The target is a putative DNA binding protein from Xenorhabdus bovienii.

Target sequence: MNAQRLVAARKARRVSQQELGEALGINPEQAIGRISRYERGVSTPAYKIVRQIAKILNMPSWYFYTEDDDFAEQVLILYRENNPNRLLITKLQEQVQAQEYQEYTDALKEIQKIIGSLKNL

Starting antibody Fv, with heavy (H:) and light (L:) chains each numbered sequentially: VH: EVQLVQSGAEVKKPGESLKISCKGSGYSLTNYFVGWVRQMPGKGLEWMGIIIANVGYIRYSPSFQGQVTISADKSITTAYLQWSSLKASDTAMYYCARRDDDGLMAYWGQGTLVTVSS VL: DIVMTQTPLSSPVTLGQPASISCRSSQSLQDKYGDYYLSWLQQRPGQPPRLLIYDASNLYSGVPDRFSGSGAGTDFTLKISRVEAEDVGVYYCMQSLQKPYTFGGGTKVEIK

Computed backbone of the complex, before any changes:
Amino acid sequence: MNAQRLVAARKARRVSQQELGEALGINPEQAIGRISRYERGVSTPAYKIVRQIAKILNMPSWYFYTEDDDFAEQVLILYRENNPNRLLITKLQEQVQAQEYQEYTDALKEIQKIIGSLKNL
Amino acid sequence: EVQLVQSGAEVKKPGESLKISCKGSGYSLTNYFVGWVRQMPGKGLEWMGIIIANVGYIRYSPSFQGQVTISADKSITTAYLQWSSLKASDTAMYYCARRDDDGLMAYWGQGTLVTVSS
Amino acid sequence: DIVMTQTPLSSPVTLGQPASISCRSSQSLQDKYGDYYLSWLQQRPGQPPRLLIYDASNLYSGVPDRFSGSGAGTDFTLKISRVEAEDVGVYYCMQSLQKPYTFGGGTKVEIK
């Protein structure tokens, strides 16, 4: 998981570390500490936890695994606009997450081509 | 456009139950957060508690813990504030508030006046 | 709980003159990333609250630019450069850094 994406998404939704941790079911006493460790990259949340974070923050779960800033922003624009191709992007996200590391990079390039094609229509 | 429409004014007697509603229209990616605010007659604003409706997270302010119940319907468009047994001190205006797409508390309901008198 | 203290309690102002409202928090409203969790709300007579300023200094959409916010740490100020008749009401600061969220006691702006 990309820790900078977690910080960016949480701050864009103005959800505090306390709120996020408690919504994940973390004890109130440990909520800030646990989220802070995720955001500093000291601890990596399991995929199940990342899906819950994505639900709480209303983000595509794929966003948290993107290293390309421009691509991540383009995906978020389509996600927020409720674009008709949002279902396709969601399905491709599930494929990326289920694939091995090498196929992950190839799948992201394919998603980026699809998004580029939609912008030219 | 997001609008919050609250249920109408209520006149009640002590000991009666009450459930008031806050219905949102229009949806945004971040508008699952709903807060309830009390304003006693001639007084300032007080946070009562919040709900993040899509995950069922609820947090009450300490002075309201055990005094009210906050809930939402399954479609997450309507939030509720309810009392099992009203007191005269519950006489107040009650507002619901909701976050916009950027997480700002920008959407406010028109208010529900609750009057509890013996 | 974070205590929010507003001064003055009442601010009678001549039309067209400036108004200034102070808000002090019992602890810093800045997180470790440097972001502020301080908002200003306006409540006109008989109306619900309205968001004016967020993140201490940013105008919310549709708010006239005669409103401005400033401050850091624990001390914040709302200014109205030229008070208009429509600015009559009660102004609240609000912190959203930690739960429970808390308000200042309010400042009534009125025309003298």

All structures and binding outcomes here are computed predictions, not measurements.

The first variant changes S to T at position L:96, in CDR-L3, where the serine makes no steady contact with the target. The mutation is predicted to improve binding and enters the working design. The threonine only grazes target E19 (target residues carry no prefix), and H:N54 loses its hydrogen bond to the K55 backbone, so the contacts do not explain the gain.

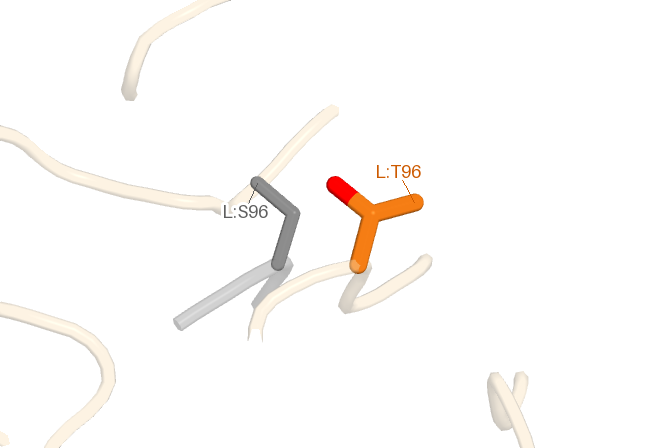
S to T at position L:96, with the old side chain gray and the new one orange; target residues, blue in close-ups, are too distant to appear. These views use one predicted model apiece and draw its polar contacts as dashes; the description keeps to bonds found in a majority of the models.

In CDR-L2, D to K at position L:55 replaces an aspartate that lies against R14 and forms a salt bridge with it. This is predicted to impair binding severely, and the aspartate stays. No reliable bound structure emerges, plausibly because a positive lysine now faces a positive arginine.

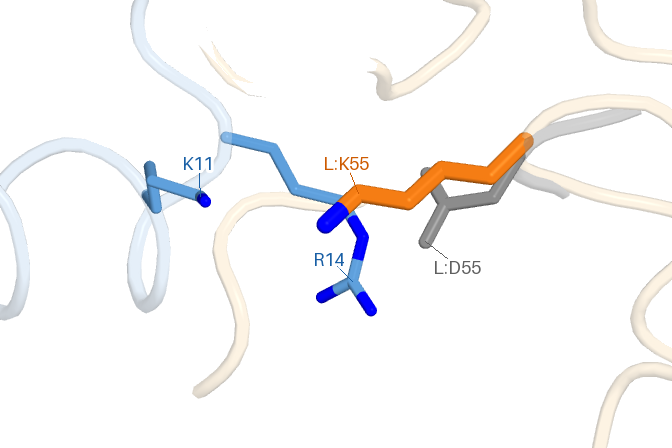
D to K at position L:55, overlaid on the earlier pose beside target K11 and R14.

The next mutation is V to Y at position H:55, where the CDR-H2 valine rests against K55 and I56. Predicted binding is greatly impaired, and the variant is dropped. Its placement on the target is uncertain; the aromatic ring may be too large for the space valine fills.

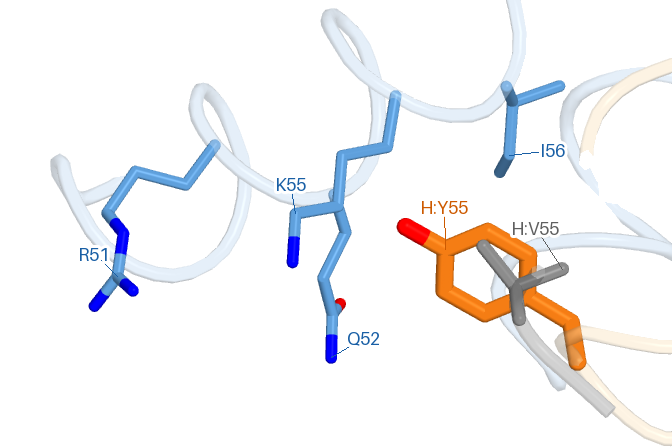
V to Y at position H:55, with target R51, Q52, K55 and I56.

One variant pairs T to S at position H:30 with Y to Q at position L:33. The CDR-H1 threonine packs against and hydrogen bonds to N58, while the CDR-L1 tyrosine touches V7 and K11 and hydrogen bonds to E39. The pair is predicted to impair binding and is discarded. H:S30 keeps only a backbone hydrogen bond to N58. L:Q33 still touches K11 and bonds to R10, but loses V7 and E39. Although H:N54 regains its bond to K55, the contacts lost at either mutated site may matter more.

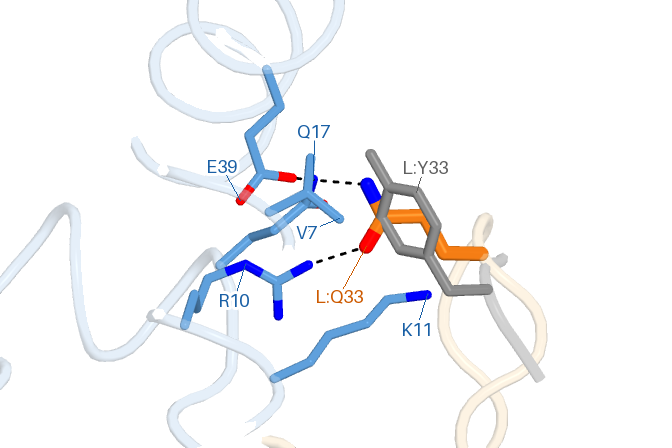
Y to Q at position L:33, with target V7, R10, K11, Q17 and E39.

Next come N to L at position H:31 and D to S at position H:101. The CDR-H1 asparagine has no stable partner, and the CDR-H3 aspartate bonds to R13 through its own backbone. Together the mutations are predicted to improve binding, and both are kept. H:L31 finds no partner either, but H:S101 retains the R13 bond, packs against R80 and hydrogen bonds to the E81 backbone. Elsewhere, H:Y32 meets N58 and H:N54 engages K55, while H:T30 loses packing with N58 and L:Y33 with V7. A neutral serine may sit more easily beside acidic E81, though this variant cannot apportion the credit.

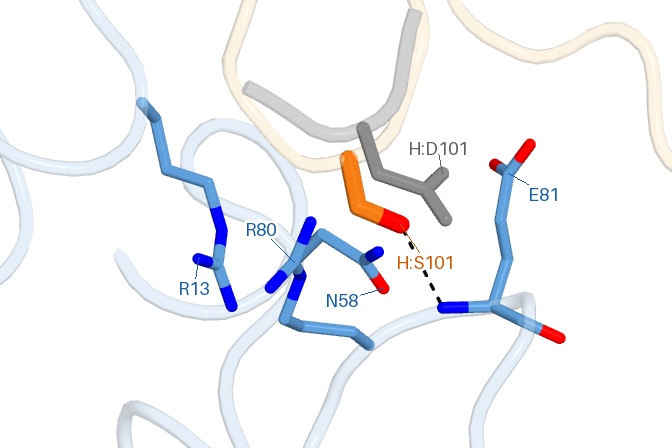
D to S at position H:101, with target R13, N58, R80 and E81.

Also in CDR-H3, R to Y at position H:99 replaces an arginine that forms a salt bridge with E19. The change is predicted to impair binding sharply and is not adopted. The complex cannot be modelled with confidence, but the likely cost is the lost charge pair, which neutral tyrosine cannot supply.

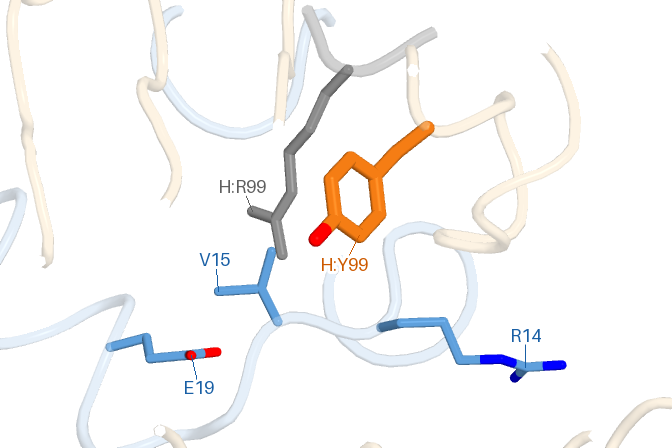
R to Y at position H:99, with target R14, V15 and E19.

Another variant combines D to S at position H:102 with Y to K at position L:101. The CDR-H3 aspartate makes a salt bridge with R80 and a backbone hydrogen bond to R14; the CDR-L3 tyrosine touches and hydrogen bonds to E19. A large impairment of binding is predicted, so neither mutation is kept. There is no dependable structure to show which is responsible. Lysine complements E19 in charge, but may be a poor substitute for the ring and its hydroxyl.

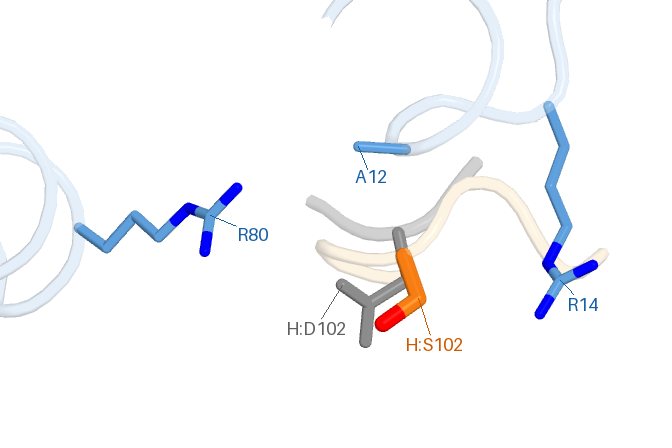
D to S at position H:102, with target A12, R14 and R80.

The valine against K55 and I56 is changed again, with V to E at position H:55. This too is predicted to impair binding heavily, and valine remains. No convincing pose results, even though glutamate could in principle pair with K55. Taken with the tyrosine variant, this suggests that the site prefers a compact, nonpolar side chain.

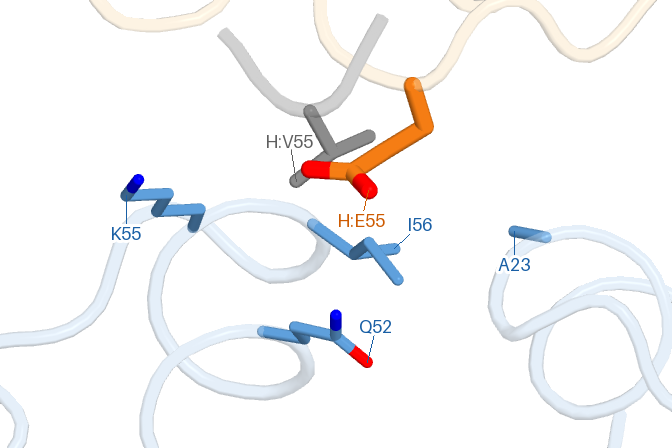
V to E at position H:55, with target A23, Q52, K55 and I56.

In CDR-H1, F to W at position H:33 enlarges a ring that only brushes I56. Predicted binding improves, and tryptophan joins the working design. It packs against V15, E19 and I56 and hydrogen bonds to the I56 backbone, while H:R99 gains a bond to the R13 backbone. The indole probably helps by reaching farther and offering an NH donor that phenylalanine lacks.

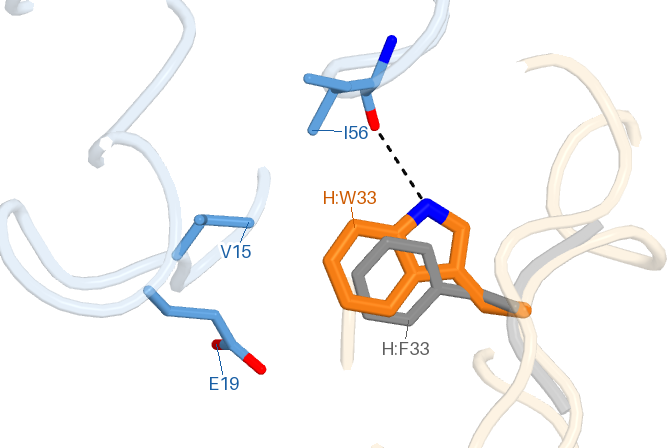
F to W at position H:33, with target V15, E19 and I56.

Nearby, L to D at position H:31 replaces the leucine that has no lasting target contact. Binding is predicted to stay about the same, and leucine is retained. The aspartate forms a salt bridge with R86, whose benefit may be offset by the cost of drawing both charges away from water.

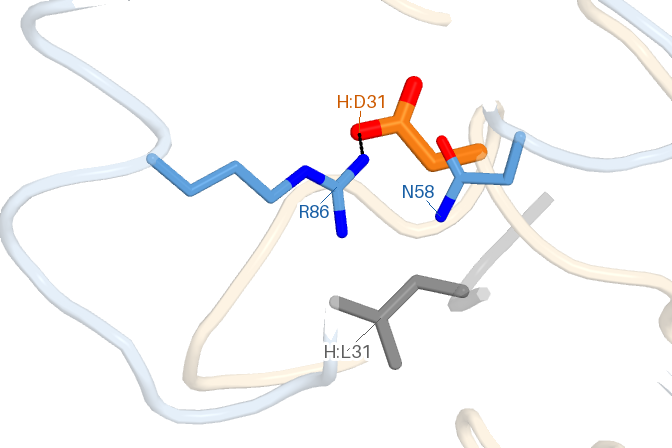
L to D at position H:31, with the earlier binder overlaid on the new pose near target N58 and R86.

The mutation Y to K at position L:37 alters a CDR-L1 tyrosine lying against R14 and S16. It is predicted to impair binding greatly and is set aside. The new contacts cannot be assigned reliably, but exchanging a flat packing surface for a positive charge beside R14 is probably unfavorable.

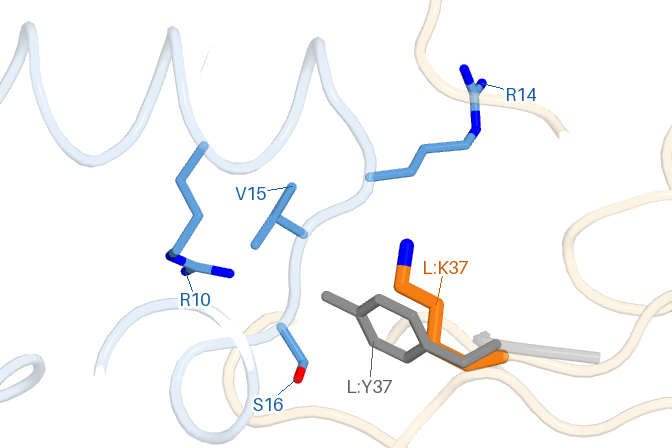
Y to K at position L:37, overlaid on the earlier pose beside target R10, R14, V15 and S16.

Two starting residues return with W to F at position H:33 and S to D at position H:101. The tryptophan contacts V15, E19 and I56, and the serine contacts R13 and R80. The combination is predicted to impair binding, leaving the working design as it is. H:F33 merely skims E19, and H:R99 loses its bond to R13. H:D101 adds contacts with N58 and E81 but brings its negative charge close to that glutamate. Given the earlier single mutation at H:33, losing tryptophan likely accounts for at least part of the decline.

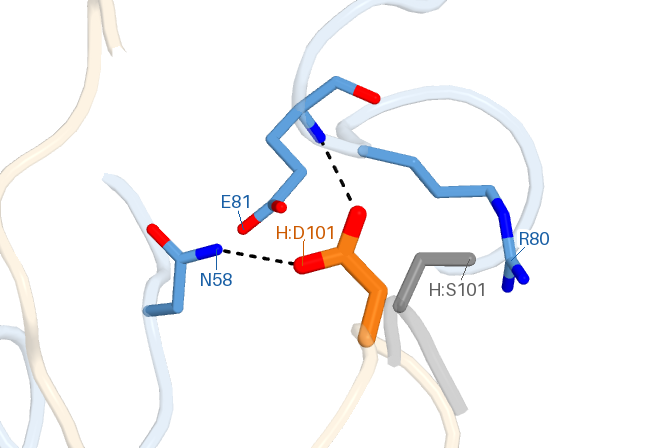
S to D at position H:101, with target N58, R80 and E81.

With D to G at position H:102, the residue that pairs with R80 and bonds through its backbone to R14 loses its side chain. Predicted binding hardly changes, and the aspartate is kept. Glycine gives up the salt bridge but preserves the backbone bond, while H:T30 gains a bond to N58 and H:L31 packs against target R13 and L57. The salt bridge seems dispensable, or these new contacts compensate. This casts suspicion on L:K101 in the earlier double mutation, although serine and glycine need not behave alike.

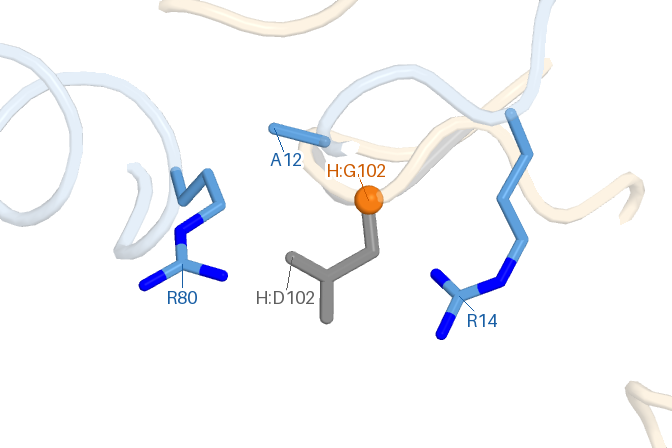
D to G at position H:102, with target A12, R14 and R80.

In CDR-H1, L to P at position H:29 changes a residue with no consistent target contact. The predicted effect on binding is negligible, and leucine stays. Proline makes no steady contact either, and the loop apparently tolerates its more restricted backbone.

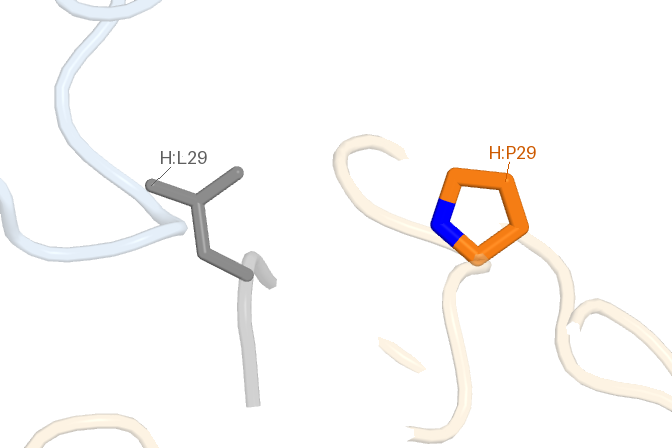
L to P at position H:29, with the earlier binder overlaid on the new pose and no target residue close enough to show.

The next variant joins Y to F at position H:57 with S to D at position H:101. The CDR-H2 tyrosine rests on E22 and A23, and the serine contacts R13 and R80. Binding is predicted to be essentially unchanged, so neither is carried forward. Phenylalanine preserves the packing, and aspartate again adds contacts with E81 despite their like charges. Unless the effects cancel, the hydroxyl at H:57 contributes little here and H:101 accepts either residue.

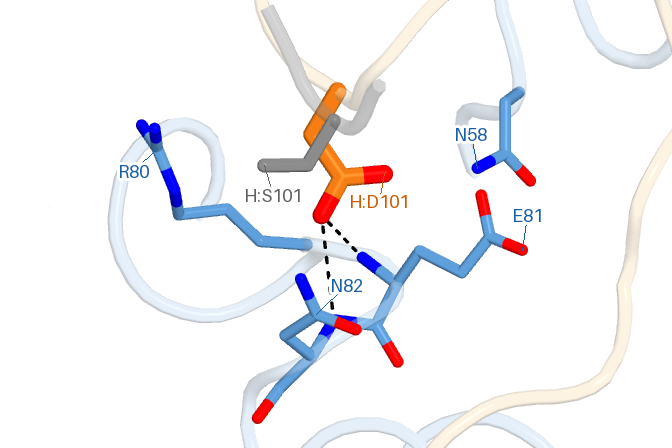
S to D at position H:101, with target N58, R80, E81 and N82.

Then W to M at position H:33 is combined with K to L at position L:99. The tryptophan lies against V15, E19 and I56, and the CDR-L3 lysine forms a salt bridge with E19. This variant is predicted to improve binding and becomes the working design. Methionine scarcely reaches E19, whereas leucine packs against E19 and E22 and makes a backbone hydrogen bond to Q18. H:Y32 gains packing with E81, H:Y57 bonds to E22 and L:Y37 to R10, while H:R99 loses its bond to R13. Leucine's fit against the glutamates' carbon chains may outweigh the lost contacts, but neither mutation is tested alone.

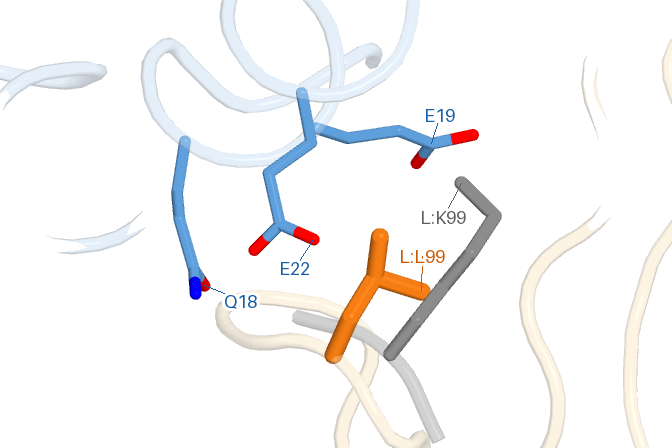
K to L at position L:99, with target Q18, E19 and E22.

This working design is the best overall and is predicted to bind far better than the starting antibody. It carries H:L31, H:M33, H:S101, L:T96 and L:L99.

Final sequence: VH: EVQLVQSGAEVKKPGESLKISCKGSGYSLTLYMVGWVRQMPGKGLEWMGIIIANVGYIRYSPSFQGQVTISADKSITTAYLQWSSLKASDTAMYYCARRDSDGLMAYWGQGTLVTVSS VL: DIVMTQTPLSSPVTLGQPASISCRSSQSLQDKYGDYYLSWLQQRPGQPPRLLIYDASNLYSGVPDRFSGSGAGTDFTLKISRVEAEDVGVYYCMQTLQLPYTFGGGTKVEIK

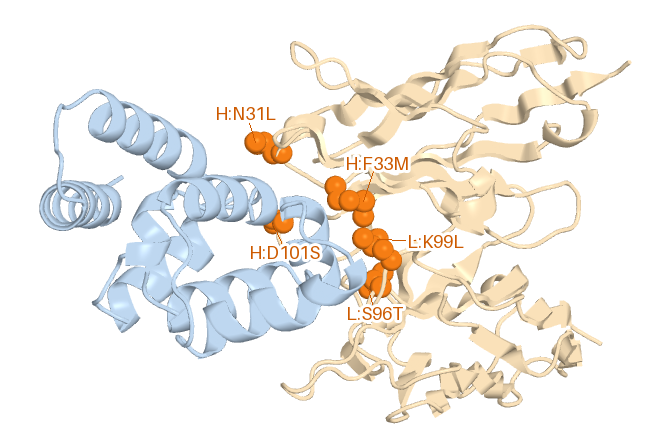
The final complex, with the target pale blue, the binder pale orange and side chains that differ from the start as orange spheres.

Against this target, the predictions favor a binder that meets R14 and E19 with both complementary charge and close packing. Around R14, that means an acid at L:55 and a tyrosine at L:37. Around E19, it means an arginine at H:99 and probably a tyrosine at L:101, with leucine at L:99 favored alongside methionine at H:33. When L:99 is lysine, tryptophan is preferred to phenylalanine at H:33. A compact nonpolar residue at H:55 suits K55 and I56, an aromatic ring at H:57 covers E22 and A23, and tyrosine at L:33 appears worth keeping.

The predictions disfavor lysine beside R14, a bulky or acidic residue at H:55, and loss of the positive charge at H:99. Positions H:29, H:31, H:101 and H:102 tolerate some change, and salt bridges to R80 or R86 bring little predicted benefit.